The target is PTS sugar transporter subunit IIB from Gammaproteobacteria.

Target sequence: MNKILLVCAAGMSTSMLMKRMKDYACSIGHESVIEAHGVDVLKDVIAKYDVVLVAPQIRFKLAEIQKLAEMHGKKSDAINPLQYGAMNGEKVYQQAIDLISSK

Starting nanobody, numbered sequentially along the chain: QVQLQESGGGLVQAGGSLRLSCAASGNIYRIIYSGWYRQAPGKEREFVAGIFDNGRTFYADSVKGRFTISRDNAKNTVYLQMNSLKPEDTAVYYCAVDVADEDDPEEPYEYWGQGTQVTVSS

Modelled complex:
């Protein structure tokens, strides 16, 4: 089971992207948990997840988020803004899986 | 190789309106995402509004219904129409864009503007 955290700005809806990521995971036989949280609670929840993806709208916090993730032994990166804007659940899901599998 | 120029800031009374512009120039193949951000003194920078190249828009809850993001692709310019301004909207406003390179179109690069001051008096 892959546990994927999306970090987004407060008040941002990511439900359509998450739905498309979940649909893709199901289509390839993966059991995955995909959840979204704001930056302000990240420290409290990050341990529950295998990988952290940062929405483009808050990419200015990426270095801060990556430092926290590294402290917990978690991989993280900003979501590719091309794929985020297109709501490309497959490509965003694959970005998360590639990060989990990296070194 | 890409420069951003914000304009349109200034002093306005509460309830008033301003329109911010962010013009991108330089070697521009394709703008994927444009966003407006703001930072008040002593506070962290925050997201205000964003627009993707397919026209999808996003707004912070604090500005929904009052601010409108739009763009003019021919001019490589993004706008923020700010209506019903409140003193708490006072901040330096920054634009940021993701620009795709023709040689690597799936890996856009982020550029930031220098910021423009918006001051809303009560």
């Amino acid at each position: 089971m892959n546990k994927i955290l999306l970090v987004c700005a407060a008040g941002m809806s990511t439900s359509m992207l998450m739905k498309r990521m979940k649909d893709y995971a199901c289509s390839i036989g993966h059991e995955s948990v995909i959840e979204a949280h704001g930056v302000d609670v990240l420290k409290d929840v990050i341990a529950k997840y295998d990988v952290v993806l940062v929405a483009p709208q808050i990419r200015f916090k990426l270095a801060e988020i990556q430092k926290l993730a590294e402290m917990h032994g978690k991989k993280s990166d900003a979501i590719n803004p091309l794929q985020y804007g297109a709501m490309n659940g497959e490509k965003v899901y694959q970005q998360a899986i590639d990060l989990i599998s990296s070194k | 190789q890409v420069q951003l120029q914000e304009s349109g800031g200034g002093l306005v009374q509460a309830g008033g309106s301003l329109r911010l512009s962010c013009a991108a120039s330089g070697n521009i193949y394709r703008i994927i995402y444009s966003g407006w951000y703001r930072q008040a003194p002593g506070k962290e920078r925050e997201f205000v509004a964003g627009i993707f190249d397919n026209g999808r828009t996003f707004y912070a809850d604090s500005v929904k219904g009052r601010f409108t993001i739009s763009r003019d692709n021919a001019k490589n310019t993004v706008y923020l129409q700010m209506n019903s301004l409140k003193p708490e909207d006072t901040a330096v406003y920054y634009c940021a864009v993701d620009v795709a390179d023709e040689d690597d179109p799936e890996e856009p690069y982020e550029y930031w503007g220098q910021g423009t001051q918006v001051t809303v008096s009560s």

All structures here are computed, and every effect on binding is a prediction drawn from them rather than a measurement.

## Step 1: Asp53 to leucine

Leucine in place of Asp53, in the binder's CDR2, is predicted to boost binding. Both side chains only graze the target's Leu82, so direct contact does not explain the gain. The neighboring binder residue Phe52 now packs against target Gln57, which suggests an indirect effect on how the loop sits. This design becomes the reference, the best so far and the base for the next mutation.

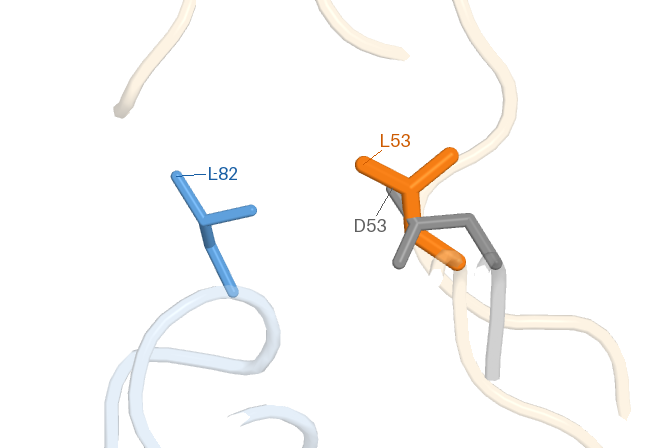
Leucine in place of Asp53 near target Leu82, with the old side chain in gray, the new one in orange and target residues in blue. In every panel, a dashed line is a polar contact in that particular model; the discussion ignores those that don't recur across predictions.

## Step 2: Phe58 to methionine

With methionine in place of Phe58 in CDR2, computed binding goes down. The phenylalanine lies against the target's Met12, Tyr84 and Met87. Methionine keeps Met12 and Tyr84 and reaches Gln57, but gives up Met87, while binder Phe52 comes away from target Pro81. A new hydrogen bond from binder Arg56 to the target's Tyr84 backbone does not appear to compensate. The reference stays as it is.

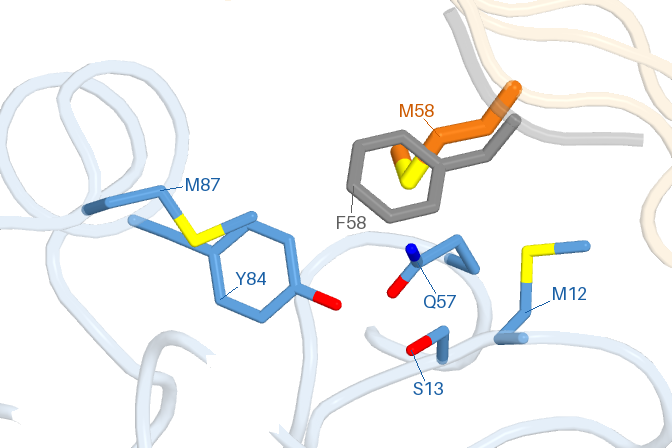
Methionine in place of Phe58, with target Met12, Ser13, Gln57, Tyr84 and Met87.

## Step 3: Phe58 to leucine

Leucine in place of Phe58 underperforms in silico. It touches target Met12 and Gln57 but neither Tyr84 nor Met87, and binder Phe52 loses target Pro56, Gln57 and Pro81. Methionine and leucine are both hydrophobic, so the patch probably needs the breadth of a flat ring, which may also support Phe52. Phe58 is kept.

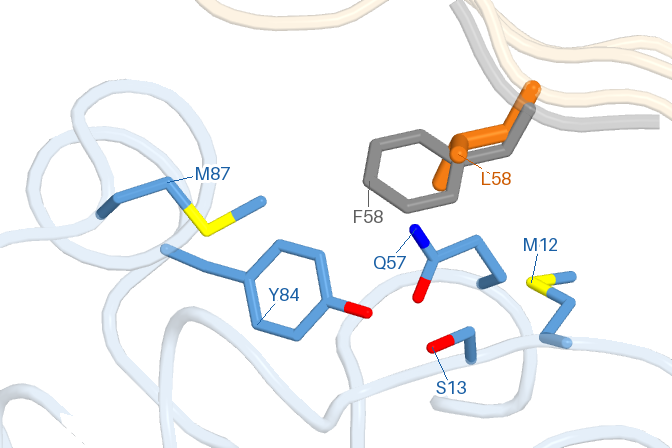
Leucine in place of Phe58, with target Met12, Ser13, Gln57, Tyr84 and Met87.

## Step 4: Tyr33 to arginine

Arginine in place of Tyr33, in CDR1, is predicted to be very harmful. The tyrosine packs against target Gln57. The variant cannot be placed on the target with confidence, so its contacts are unknown. A flexible, charged chain may be a poor substitute for the ring, and the mutation is dropped.

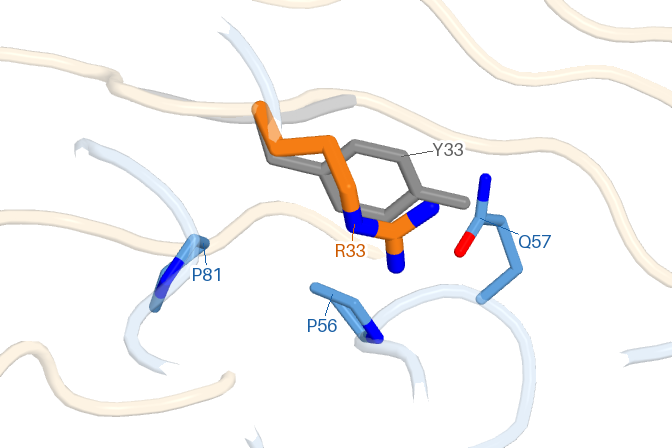
Arginine in place of Tyr33, laid onto the reference's pose, with target Pro56, Gln57 and Pro81.

## Step 5: Arg56 to glutamate

For glutamate in place of Arg56 in CDR2, the predicted effect is negative. The arginine hydrogen-bonds to the backbone of target Gly85 and packs on Met87, though it sits near the like-charged target Arg20. Glutamate removes that charge conflict, but it cannot donate a hydrogen bond to a backbone carbonyl and only brushes Gly85 and Met87. Binder Phe58 also loses target Tyr84. The lost contacts seem to outweigh any electrostatic relief, and Arg56 stays.

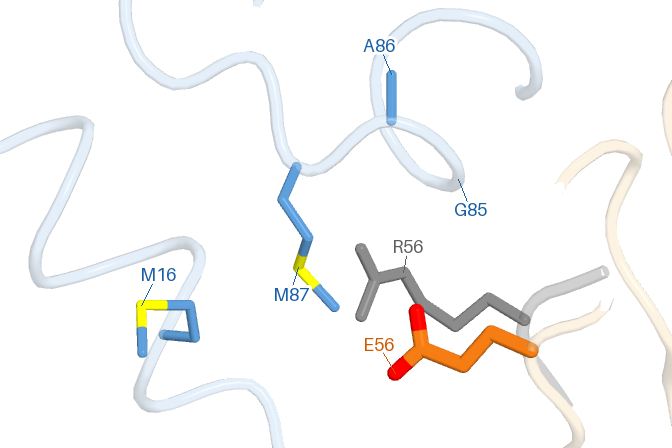
Glutamate in place of Arg56, with target Met16, Gly85, Ala86 and Met87.

## Step 6: Phe52 to methionine

Methionine in place of Phe52, in CDR2, is predicted to diminish binding sharply. The phenylalanine spans the target's Pro56 and Gln57 on one side and Pro81, Tyr84 and Gly85 on the other. Methionine holds only the second group, and binder Arg56 loses its hydrogen bond to Gly85. The ring's ability to bridge both stretches of the target probably matters, and the reference retains it.

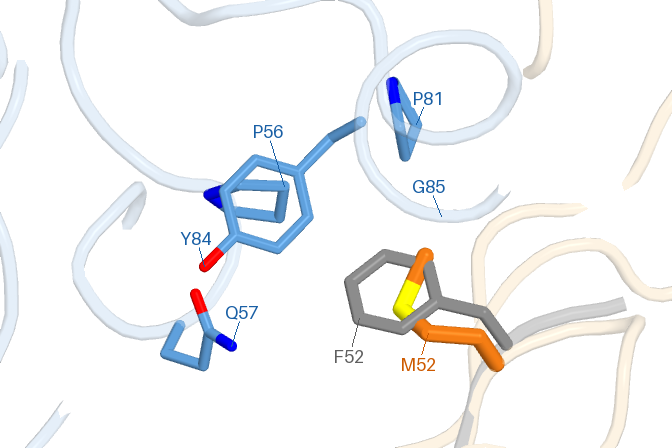
Methionine in place of Phe52, with target Pro56, Gln57, Pro81, Tyr84 and Gly85.

## Step 7: Tyr33 to glutamate

Computed binding goes down steeply with glutamate in place of Tyr33. The packing on target Gln57 disappears, leaving a faint touch on Pro81, and the binder's framework residue Tyr37 loses its hydrogen bond to the Gln57 backbone. Both charges have now fared badly here, which points to loss of the tyrosine as the cause. The reference is unchanged.

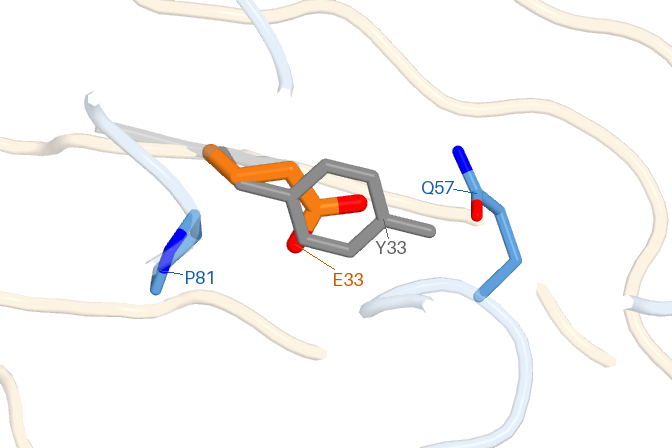
Glutamate in place of Tyr33, with target Gln57 and Pro81.

## Step 8: Phe52 to glycine

Glycine in place of Phe52 has a strongly negative predicted effect. It removes the whole side chain that links target Pro56 and Gln57 with Pro81, Tyr84 and Gly85, and modeling finds no reliable bound arrangement. Taken with the methionine variant, this suggests that the ring is an anchor of the interface. Phe52 remains.

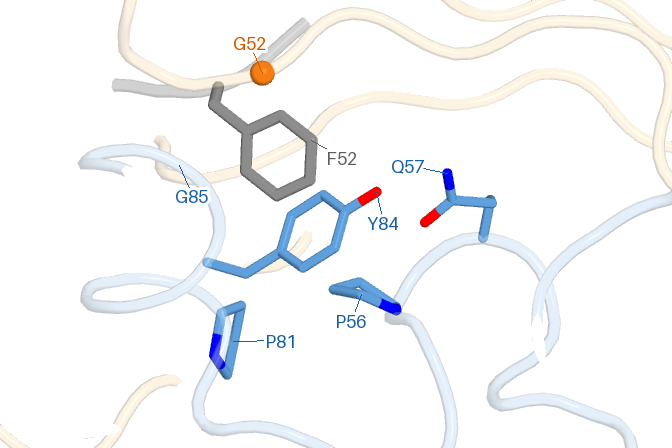
Glycine in place of Phe52, with target Pro56, Gln57, Pro81, Tyr84 and Gly85.

## Step 9: Asn54 to methionine

Methionine in place of Asn54, in CDR2, is predicted to be harmless, with no clear benefit. The asparagine hydrogen-bonds to the backbone of target Gly85, whereas methionine makes only slight contact there. That bond appears dispensable, perhaps because binder Arg56 also bonds to Gly85. The reference keeps Asn54.

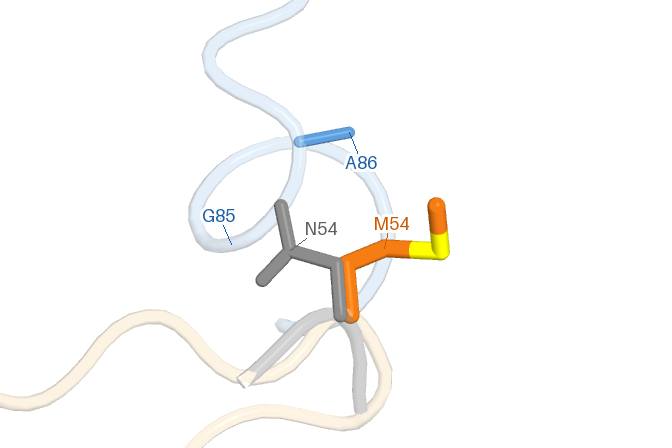
Methionine in place of Asn54, with target Gly85 and Ala86.

## Step 10: Asp98 to histidine

Histidine in place of Asp98, in CDR3, outperforms the reference in silico by a wide margin. The aspartate forms a salt bridge with target Arg59 and packs on Pro81. Histidine gives up the bridge but packs against Arg59, Pro81 and now Pro56. Elsewhere, binder Ile32 leaves target Leu82, and the backbone of binder Glu106 loses its hydrogen bond to target Asn80.

A ring fitted among the prolines and the arginine is apparently worth more than those losses, possibly because it avoids the cost of stripping water from a carboxylate. The design with Leu53 and His98 is the new reference.

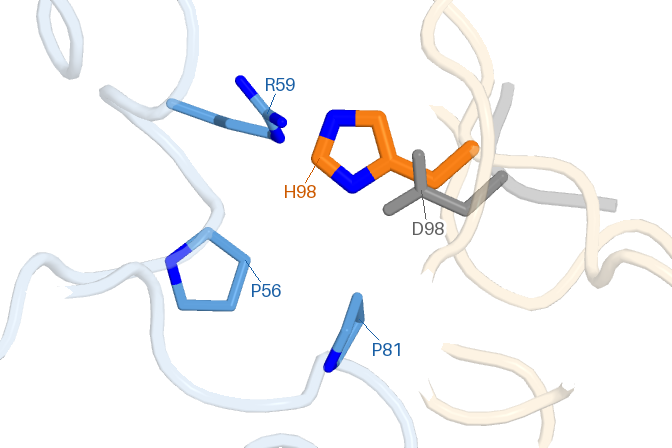
Histidine in place of Asp98, with target Pro56, Arg59 and Pro81.

## Step 11: Glu110 to aspartate

Aspartate in place of Glu110, in CDR3, is predicted to diminish binding. In the reference, the glutamate packs along target Arg59 and Phe60. The shorter aspartate forms a salt bridge with Arg59 but no longer reaches Phe60, and binder Pro108 picks up contact with Arg59. As at position 98, packing seems to count for more than a charge pair. Glu110 stays.

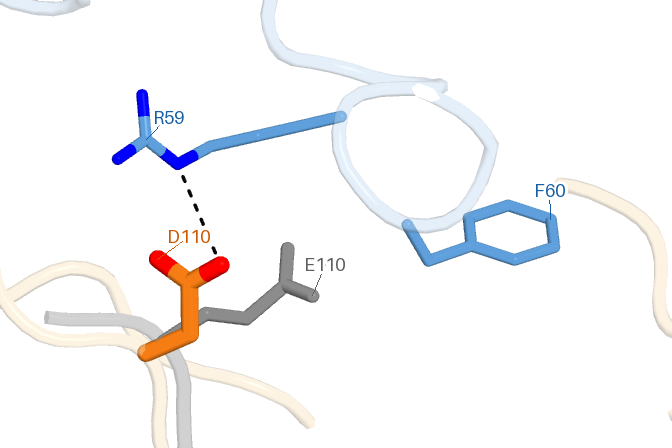
Aspartate in place of Glu110, with target Arg59 and Phe60.

## Step 12: Ile32 to proline

With proline in place of Ile32 in CDR1, computed binding is about level. Isoleucine rests on target Pro81, and proline adds Leu82. Binder Arg56 is no longer close to target Arg20, while binder Asp61 loses target Gly11. These shifts may be minor or may cancel, and the mutation is not carried forward.

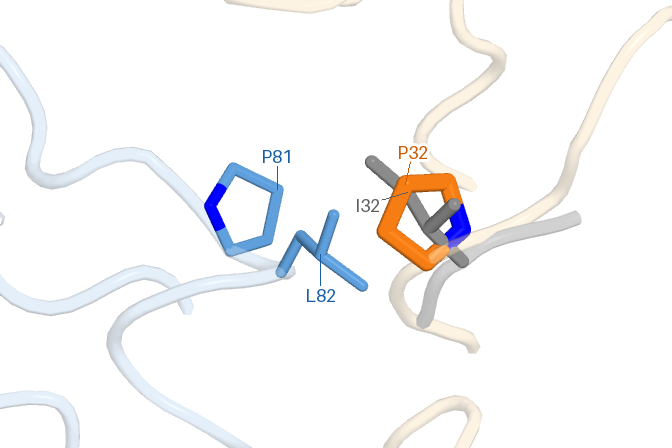
Proline in place of Ile32, with target Pro81 and Leu82.

## Step 13: Ile32 to valine

The predicted effect of valine in place of Ile32 is neutral. Like proline, valine keeps target Pro81 and gains Leu82. The position seems to accept nonpolar side chains of several shapes, with little reward for touching Leu82. Ile32 is retained.

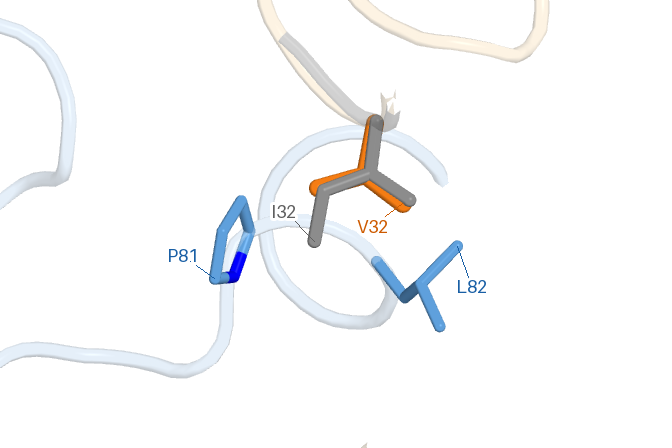
Valine in place of Ile32, with target Pro81 and Leu82.

## Step 14: Tyr33 to asparagine

Asparagine in place of Tyr33 underperforms badly in silico. It loses target Gln57 and scarcely reaches Pro81. Binder Phe52 also leaves Gln57, and His98 leaves target Pro56. Some changes look favorable: Ile32 regains target Leu82, the Glu106 backbone bonds to target Asn80 again, and Arg56 is clear of target Arg20.

Since a neutral side chain fares as poorly as the charged ones, the tyrosine's bulk and shape against Gln57 are probably what matter. The reference keeps Tyr33.

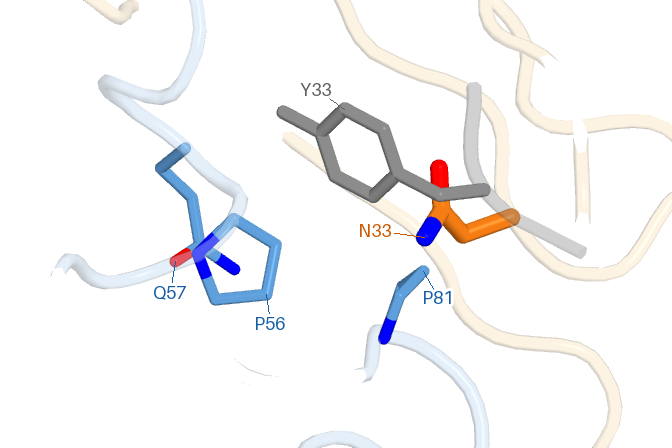
Asparagine in place of Tyr33, with target Pro56, Gln57 and Pro81.

## Step 15: Arg56 to tyrosine

Tyrosine in place of Arg56 is predicted to be harmful. It preserves the packing on target Met87 and removes the positive charge near Arg20, but the hydrogen bond to the Gly85 backbone is gone. Its hydroxyl could donate such a bond in principle, but presumably sits in the wrong place. The reference stands.

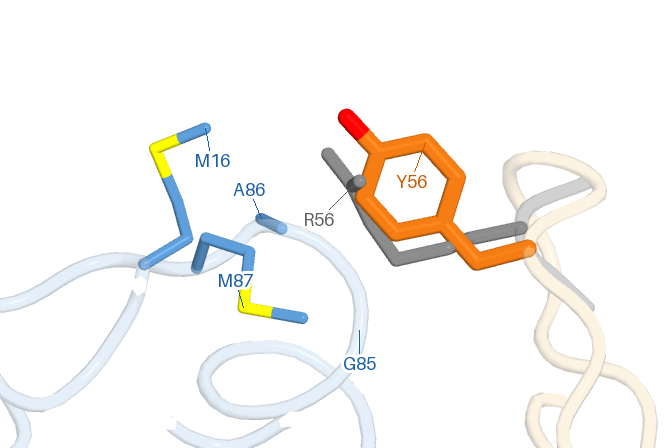
Tyrosine in place of Arg56, with target Met16, Gly85, Ala86 and Met87.

## Step 16: Arg56 to phenylalanine

Computed binding goes down with phenylalanine in place of Arg56. This ring also packs on target Met87 and makes no hydrogen bond to Gly85. Every replacement tried here loses that bond, making it the likeliest reason arginine is preferred despite the nearby target Arg20. Arg56 is kept.

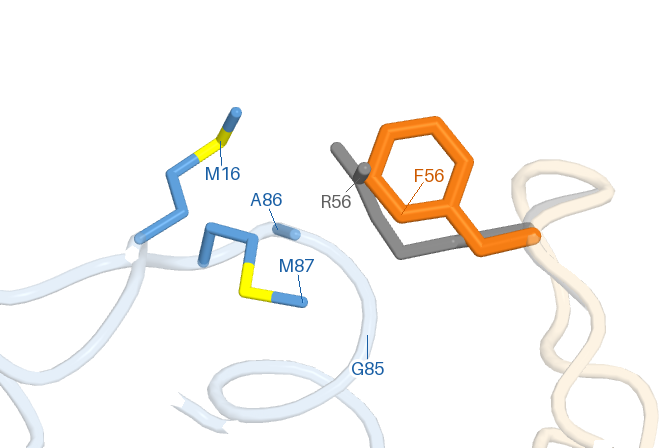
Phenylalanine in place of Arg56, with target Met16, Gly85, Ala86 and Met87.

## The resulting design

The best design is the reference from step 10, with leucine in place of Asp53 and histidine in place of Asp98. It far outperforms the starting nanobody in silico, and its interface is modeled with confidence.

Final sequence: QVQLQESGGGLVQAGGSLRLSCAASGNIYRIIYSGWYRQAPGKEREFVAGIFLNGRTFYADSVKGRFTISRDNAKNTVYLQMNSLKPEDTAVYYCAVHVADEDDPEEPYEYWGQGTQVTVSS

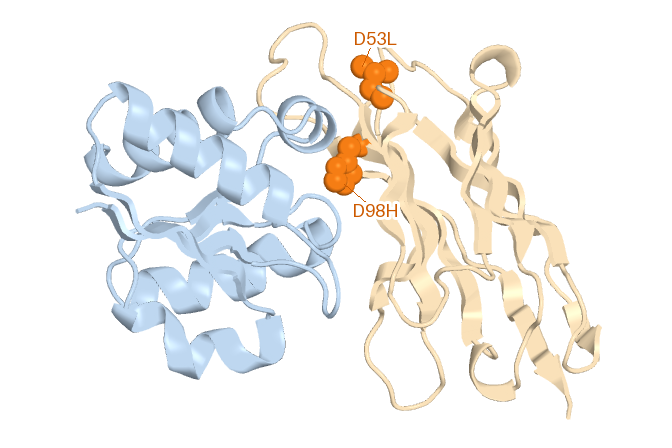
The whole final complex, with the target in pale blue, the binder in pale orange and the side chains that differ from the start as orange spheres.

## What this target wants

The predictions favor rings packed around the target's Pro56, Gln57 and Pro81. Binder Tyr33 and Phe52 are the most sensitive positions tested, and histidine at 98 brings the largest computed gain. Phenylalanine is preferred at 58, covering target Met12, Tyr84 and Met87. Position 56 favors a long hydrogen-bond donor that reaches the target's Gly85 backbone, and 110 favors enough length to lie along target Arg59 and Phe60.

Leucine is preferred to aspartate at binder position 53, probably for indirect reasons. Position 32 tolerates the nonpolar residues tried, and 54 can do without its hydrogen bond.

The binder's framework also contributes in the model, although it is untested by mutation. Tyr37 bonds to the target's Gln57 backbone and joins Arg45 and Trp112 against target Phe60. Phe47 covers target Ala9, Met12 and Gln57, and Glu44 pairs with target Lys61.

The predictions argue against replacing the aromatic rings at 33, 52 and 58 with non-aromatic side chains, trading packing for a salt bridge to target Arg59, or giving up Arg56's backbone hydrogen bond to relieve its like-charge contact.